# Reading the interface of a minibinder against YwaE

The target is YwaE, an uncharacterized HTH-type transcriptional regulator from Bacillus subtilis, and the binder is a 64-residue miniprotein.

Target sequence: MERSHQHQQLRKEEHDTLSKLKQMPVESLNLEAISIATNLYRSAQRLRVKMETEVLSTYNLSWTAFSILYDLWVWGALETRKIAELSGISTATASNVIKTLEKKSFCRKSIDTRDRRLVFVSITDSGKQAIEELYPEFHKGETELIAGMTKDEQKILTGLLRKVADNLHTT

Starting binder: EKMTKEEALEKLKKAKDPQEVAIAMYNFFKDTGIDIDKLYELQRAAGGDLEKLKEALEKFIKSL

Predicted complex (target, then binder):
Amino acid sequence: MERSHQHQQLRKEEHDTLSKLKQMPVESLNLEAISIATNLYRSAQRLRVKMETEVLSTYNLSWTAFSILYDLWVWGALETRKIAELSGISTATASNVIKTLEKKSFCRKSIDTRDRRLVFVSITDSGKQAIEELYPEFHKGETELIAGMTKDEQKILTGLLRKVADNLHTT
Amino acid sequence: EKMTKEEALEKLKKAKDPQEVAIAMYNFFKDTGIDIDKLYELQRAAGGDLEKLKEALEKFIKSL
């Protein structure tokens, strides 16, 4: 009963907000799109904070630092511009995060002698070990994220999120 | 100073880690105008296995 009451209260607050938005001078409001965008953003923020606090704090890693280390673990070695592309961040931000990972001995960089703007980054054995220690707890958090969903619901959500991601691409 | 096909194959053979492979192949793909996305495709398919990556790249370069 307590959980049902809290759930109903949150829906009322969301409903009241959407009702207020109907007062905006727009020809057509898609209330479902507003609700989806709001919940997507809020859920992503809560997931990031949870993982950074409960899992990634073991090595004082941000979500972005862990994501870059994970990509290096999957790919072996990458040029800095590709790392930035995969993470959806600027090259300058990627370089700063890579420097942090290098200080922790989780990756190593090499500057191309022919073009000093090209920096290649590879994961070290220490970085591989960090991923292997963190990932089981990180995956436990991913599993908790979908608690209460059937397998069919998980498949539908995955497909829908891919559609959302595709709609956000740039030309 | 462009890297030749023969030089690329030699550097690939001598590479001791994924970083050396990436540097040599990036320079070769740049010099020959091959889309760098092909290198990334082969890296992902190899899954971090250095010898699988070398074999895939060798086969690709020889096909040029």
């Amino acid at each position: 009963m307590e959980r049902s009451h809290q759930h109903q209260q949150l829906r009322k607050e969301e409903h009241d907000t959407l009702s207020k938005l109907k007062q905006m001078p727009v020809e057509s409001l898609n209330l479902e799109a507003i609700s989806i965008a709001t919940n997507l953003y809020r859920s992503a923020q809560r997931l990031r904070v949870k993982m950074e606090t409960e899992v990634l704090s073991t090595y004082n890693l941000s979500w972005t630092a862990f994501s870059i280390l994970y990509d290096l673990w999957v790919w072996g070695a990458l040029e800095t511009r590709k790392i930035a592309e995969l993470s959806g961040i600027s090259t300058a931000t990627a370089s700063n995060v890579i420097k942090t990972l290098e200080k922790k001995s989780f990756c190593r960089k090499s500057i191309d002698t022919r073009d000093r703007r090209l920096v290649f980054v590879s994961i070290t054995d220490s970085g591989k070990q960090a991923i292997e220690e963190l990932y089981p707890e990180f995956h436990k958090g991913e599993t908790e994220l979908i608690a209460g969903m059937t397998k069919d619901e998980q498949k539908i959500l995955t497909g829908l999120l891919r559609k959302v991601a595709d709609n956000l691409h740039t030309t | 100073e462009k890297m030749t096909k023969e030089e690329a194959l030699e550097k690939l053979k001598k590479a001791k880690d994924p970083q050396e492979v990436a540097i040599a192949m990036y320079n070769f793909f740049k010099d020959t105008g091959i889309d760098i996305d092909k290198l990334y495709e082969l890296q992902r398919a190899a899954g971090g296995d250095l010898e699988k990556l070398k074999e895939a790249l060798e086969k690709f370069i020889k096909s040029l």

Two binder helices form most of the interface. Helix 2 lies against the target's strands and an adjoining loop: its A22, I23 and Y26 gather around target F120, while its N27, K30 and D31 reach target D112, R114 and D115. Helix 3 sets Y40, Q43 and R44 against the region around target W75.

All structures and binding changes here are computed from predicted interfaces, not measured. Each step modifies the best design so far, called the reference, and is compared with it.

## 1. Q19E and N27T

Binder Q19, in helix 2, touches target S110 and hydrogen-bonds to R108 and the F120 backbone. Binder N27 hydrogen-bonds to target D112 and rests against R114. The pair likely makes the binder neither tighter nor looser than the reference. With no reliable pose, we cannot tell whether both substitutions are harmless or their effects cancel. Neither is kept.

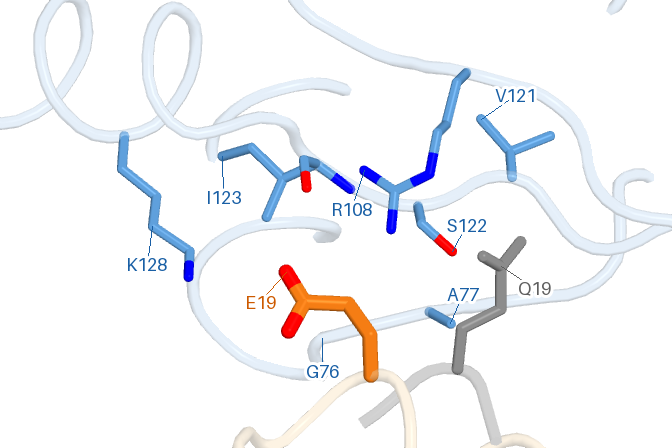
Q19E near target R108 and S122, with the old side chain gray, the new one orange and target residues blue. Only one of the repeated predictions is pictured each time, with dashes for its possible hydrogen bonds; the description keeps to bonds found in a majority of the models.

## 2. N27K

Binder N27, the hydrogen-bond partner of target D112, becomes lysine. Probably, N27K leaves the binder holding the target less tightly, and it is dropped. The pose is uncertain, though a long, positive side chain may sit poorly beside target R114.

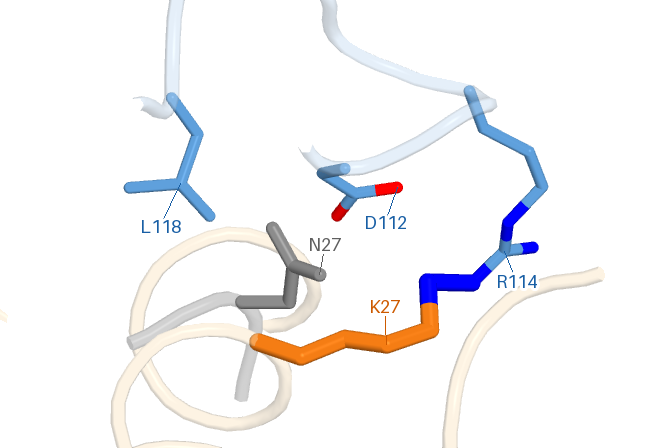
N27K with target D112, R114 and L118.

## 3. D31E

Binder D31 forms a salt bridge from helix 2 to target R114. Here is what D31E is predicted to do: it keeps affinity about the same. Its contacts cannot be assigned, but retaining the negative charge may be enough. The reference stands.

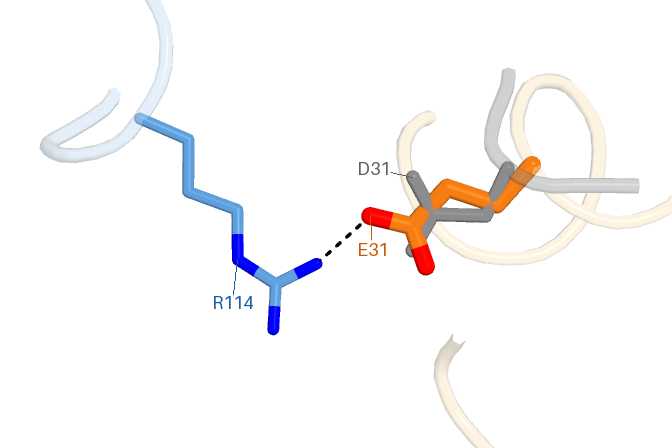
D31E with target R114.

## 4. N27S

Serine shortens binder N27, which meets target D112 and R114. N27S likely makes the binder no tighter or looser, and is not kept. The geometry is unresolved, but the result suggests that the asparagine amide is dispensable.

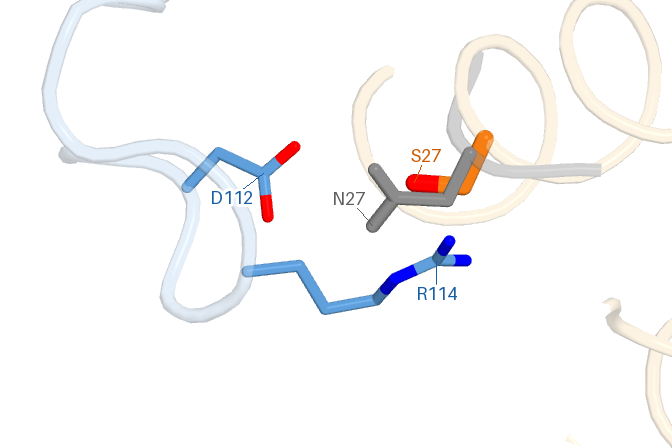
N27S with target D112 and R114.

## 5. Q19Y

An aromatic ring replaces binder Q19, which hydrogen-bonds to target R108 and the F120 backbone. Q19Y probably leaves the binder less tightly bound, so glutamine stays. No dependable pose emerges; perhaps the rigid ring fits badly against the target strands.

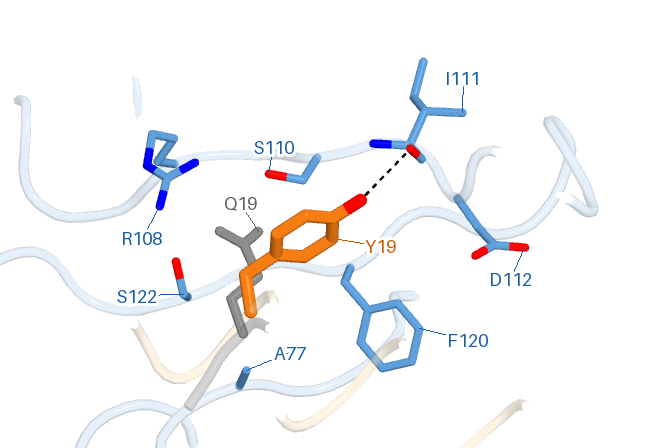
Q19Y with target R108, S110, F120 and S122.

## 6. N27V

Valine removes the amide that binder N27 offers target D112. The predicted effect is to keep affinity roughly unchanged, and the reference stands.

The binder shifts, however, bringing V27 against target T113 and L118. Binder K2 and E7 now engage target R114, and binder D17 pairs with target K128. Meanwhile, binder K30 and D31 lose their salt bridges and A22 leaves target F120. These gains and losses may offset each other.

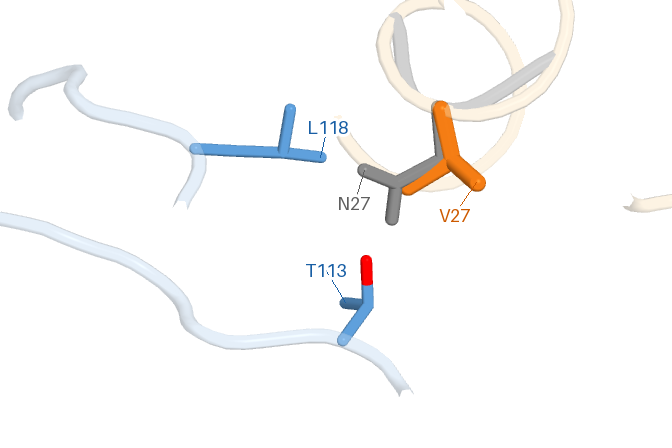
N27V with target T113 and L118, the old binder overlaid on the new pose.

## 7. I23L

Binder I23, in helix 2, leans on target F120. I23L likely makes a looser binder, though this result is less certain, and it is set aside. Leucine cannot be placed reliably, but its different branching may suit the ring less well.

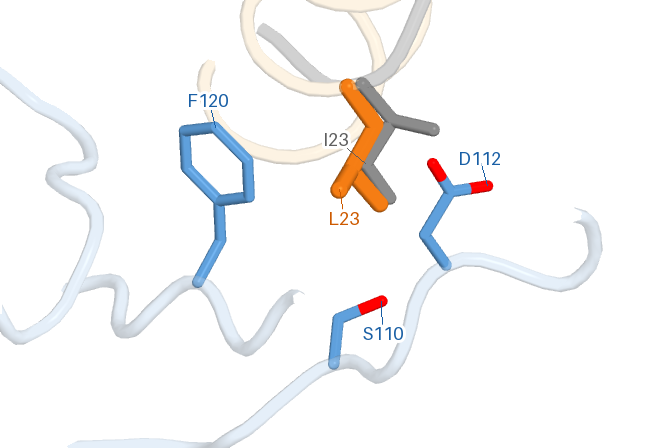
I23L with target S110, D112 and F120.

## 8. N27H

Histidine replaces binder N27 beside target D112 and R114. Probably, N27H leaves the binder holding the target more tightly, and this design becomes the reference.

H27 keeps the hydrogen bond to target D112 and lies against both D112 and R114. Its ring plausibly adds packing while preserving the polar interaction. Elsewhere, binder Q19 gains a hydrogen bond to target S122, binder Y40 gains a backbone hydrogen bond with target W75, and binder K30 loses its salt bridge.

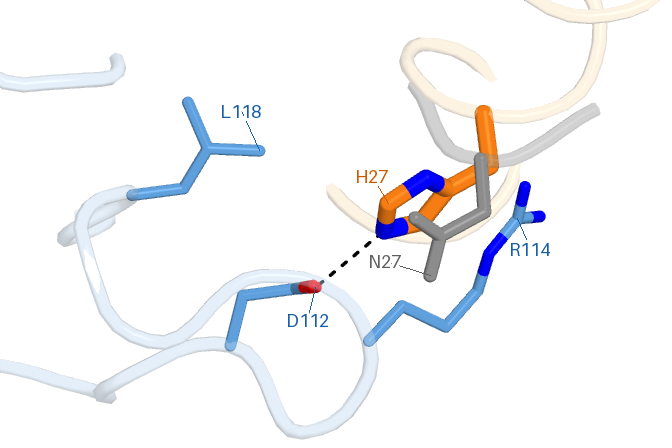
N27H with target D112, R114 and L118.

## 9. Q19A and R44I

Binder Q19 now touches target S110 and hydrogen-bonds to S122 and the R108 backbone. Binder R44, in helix 3, rests on target W75. Together, the substitutions are predicted to lower affinity, and both are dropped.

A19 only grazes the target strands, I44 contacts target V74 and W75, and the backbone hydrogen bond between binder Y40 and target W75 disappears. Alanine may leave its site underfilled, but either substitution could be responsible.

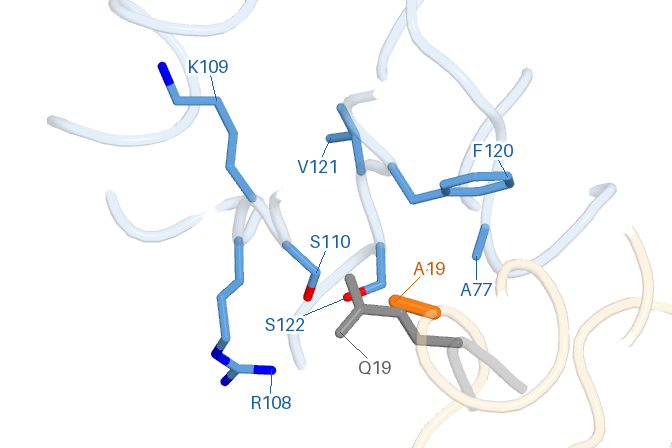
Q19A with target A77, S110, F120 and S122.

## 10. Q19S and I23L

Binder Q19 spans target R108, S110 and S122, while binder I23 contacts target F120. This pair likely makes a looser binder and is not kept.

S19 retains only the hydrogen bond to target S122, and L23 touches target S110, D112, L118 and F120. Among other rearrangements, binder D31 loses its salt bridge while D37 gains one to target K82. Lost packing at binder position 19 may matter, although I23L was already suspect alone.

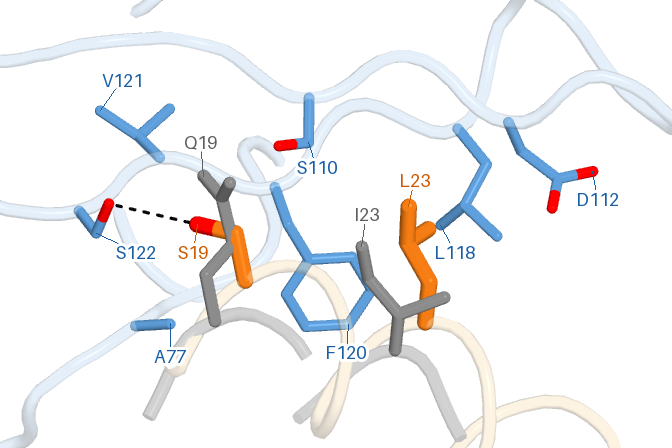
Q19S and I23L with target S110, D112, L118, F120 and S122.

## 11. R44M

Binder R44, lying on target W75, becomes an uncharged methionine. R44M probably leaves the binder less tightly bound, so arginine stays.

M44 still touches target W75, but binder Y40 trades its backbone hydrogen bond with W75 for packing, and binder Q19 switches from the backbone of target R108 to that of F120. Contact with the tryptophan alone seems insufficient to replace arginine.

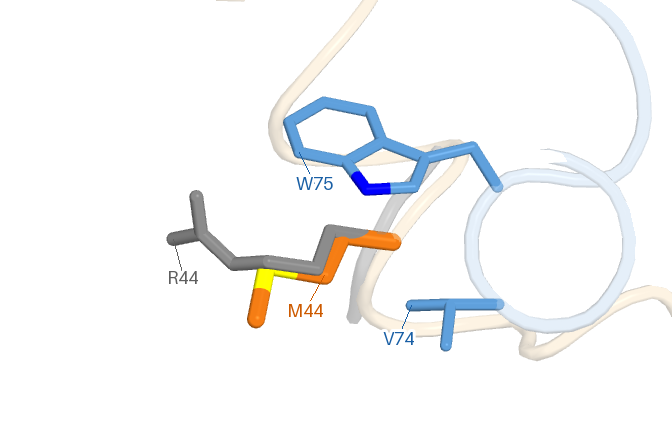
R44M with target V74 and W75.

## 12. Q19M and T32A

Binder Q19 hydrogen-bonds to target S122 and the R108 backbone, whereas binder T32, also in helix 2, has no lasting target contact. Here is what the pair does in the model: it raises affinity greatly. Both substitutions enter the reference.

M19 lies across two target strands, touching R108, K109, S110, F120, V121 and S122, while A32 still makes no steady contact. A flexible, nonpolar chain may fit this surface well enough to outweigh the lost hydrogen bonds, but a contribution from T32A cannot be excluded.

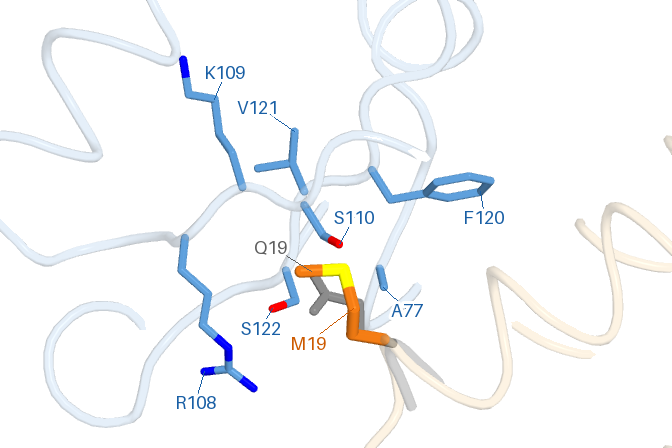
Q19M with target R108 to S110 and F120 to S122.

## 13. Y26V

Binder Y26, in helix 2, contacts target E79, L118 and F120 and hydrogen-bonds to R81. Y26V likely makes a looser binder and is discarded. Valine still meets target E79 and F120 but loses L118 and R81, suggesting that tyrosine's reach and hydroxyl are useful.

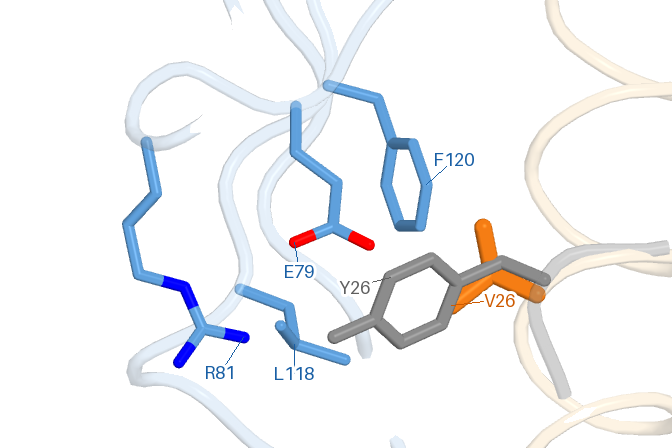
Y26V with target E79, R81, L118 and F120.

## 14. G47I

Binder G47, in the loop after helix 3, just brushes target W73 and V74. Probably, G47I leaves the binder holding on slightly more tightly, and it joins the reference. I47 settles against target W73, presumably burying nonpolar surface that glycine cannot cover.

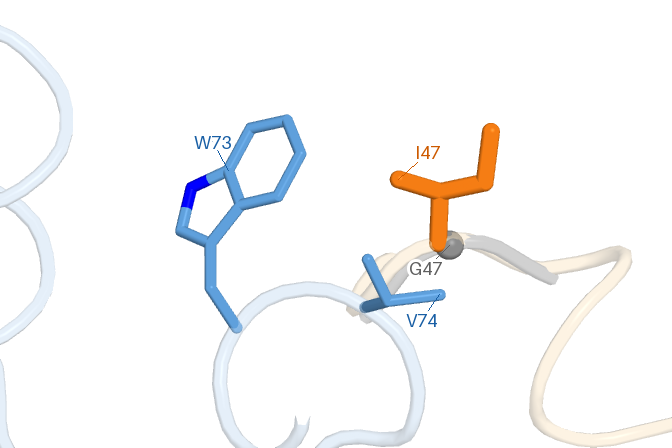
G47I with target W73 and V74.

## 15. R44M

In the current reference, binder R44 touches both target V74 and W75. R44M is again predicted to lower affinity and is dropped. M44 reaches only target W75, and binder Y26 loses contact with target E79, although these small changes may not explain the decline.

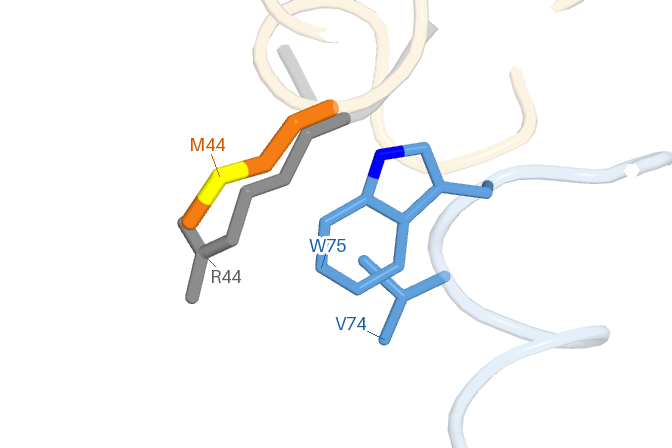
R44M beside target V74 and W75.

## 16. R44E

Glutamate reverses the charge of binder R44, next to target V74 and W75. R44E likely makes the binder neither tighter nor looser, so the reference stands.

Like methionine, E44 touches only target W75, so losing V74 does not account for their different outcomes. A positive charge appears unnecessary, and the position may simply prefer a polar tip.

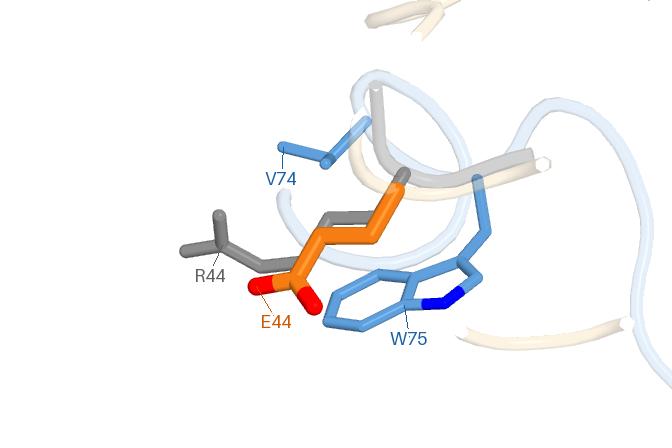
R44E with target V74 and W75.

## 17. Q43Y

Binder Q43, in helix 3, lies against target W75 and hydrogen-bonds to the A77 backbone. Q43Y probably leaves the binder far less tightly bound, and it is rejected.

Y43 still touches target W75, but the bond to A77 is gone. Binder A22 moves from target A77 to F120, and binder Y40 loses its backbone hydrogen bond with target W75. The bulky ring may disrupt a close polar fit, which a new salt bridge from binder D37 to target K82 seemingly cannot replace.

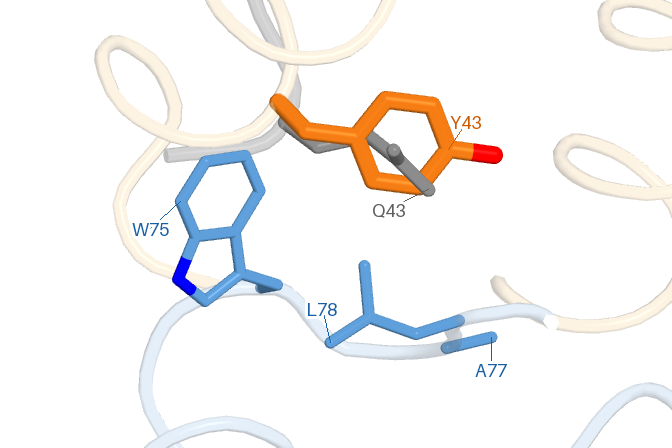
Q43Y with target W75, A77 and L78.

## The final design and what the target wants

The best design comes from step 14. It carries Q19M, N27H, T32A and G47I, and is predicted to bind far more tightly than the start.

Final binder: EKMTKEEALEKLKKAKDPMEVAIAMYHFFKDAGIDIDKLYELQRAAIGDLEKLKEALEKFIKSL

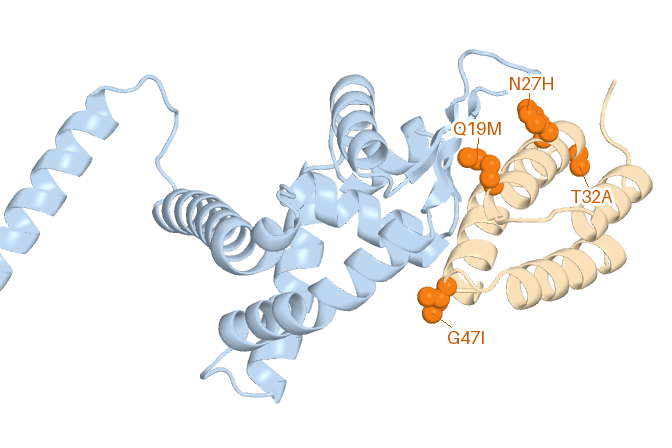
The final complex, with the target pale blue, the binder pale orange and side chains that differ from the start as orange spheres.

On binder helix 2, the predictions favor a flexible, nonpolar methionine at 19 across the target strands, tested only alongside A32. They also favor tyrosine at 26, reaching target R81 and L118, and more tentatively isoleucine at 23 against target F120. Binder position 27 tolerates small neutral residues but does best with histidine, which both hydrogen-bonds to the target loop and packs against it.

Around the target's tryptophans, the predictions favor binder Q43, with its hydrogen bond to the target A77 backbone, and a long charged residue, arginine or glutamate, at binder position 44. A nonpolar isoleucine at 47 adds a little against target W73.

The binder residues to avoid, by these predictions, are tyrosine at 19 and especially at 43, valine at 26, lysine at 27 and methionine at 44. Short side chains at 19 also look unfavorable, though they appear only in paired substitutions.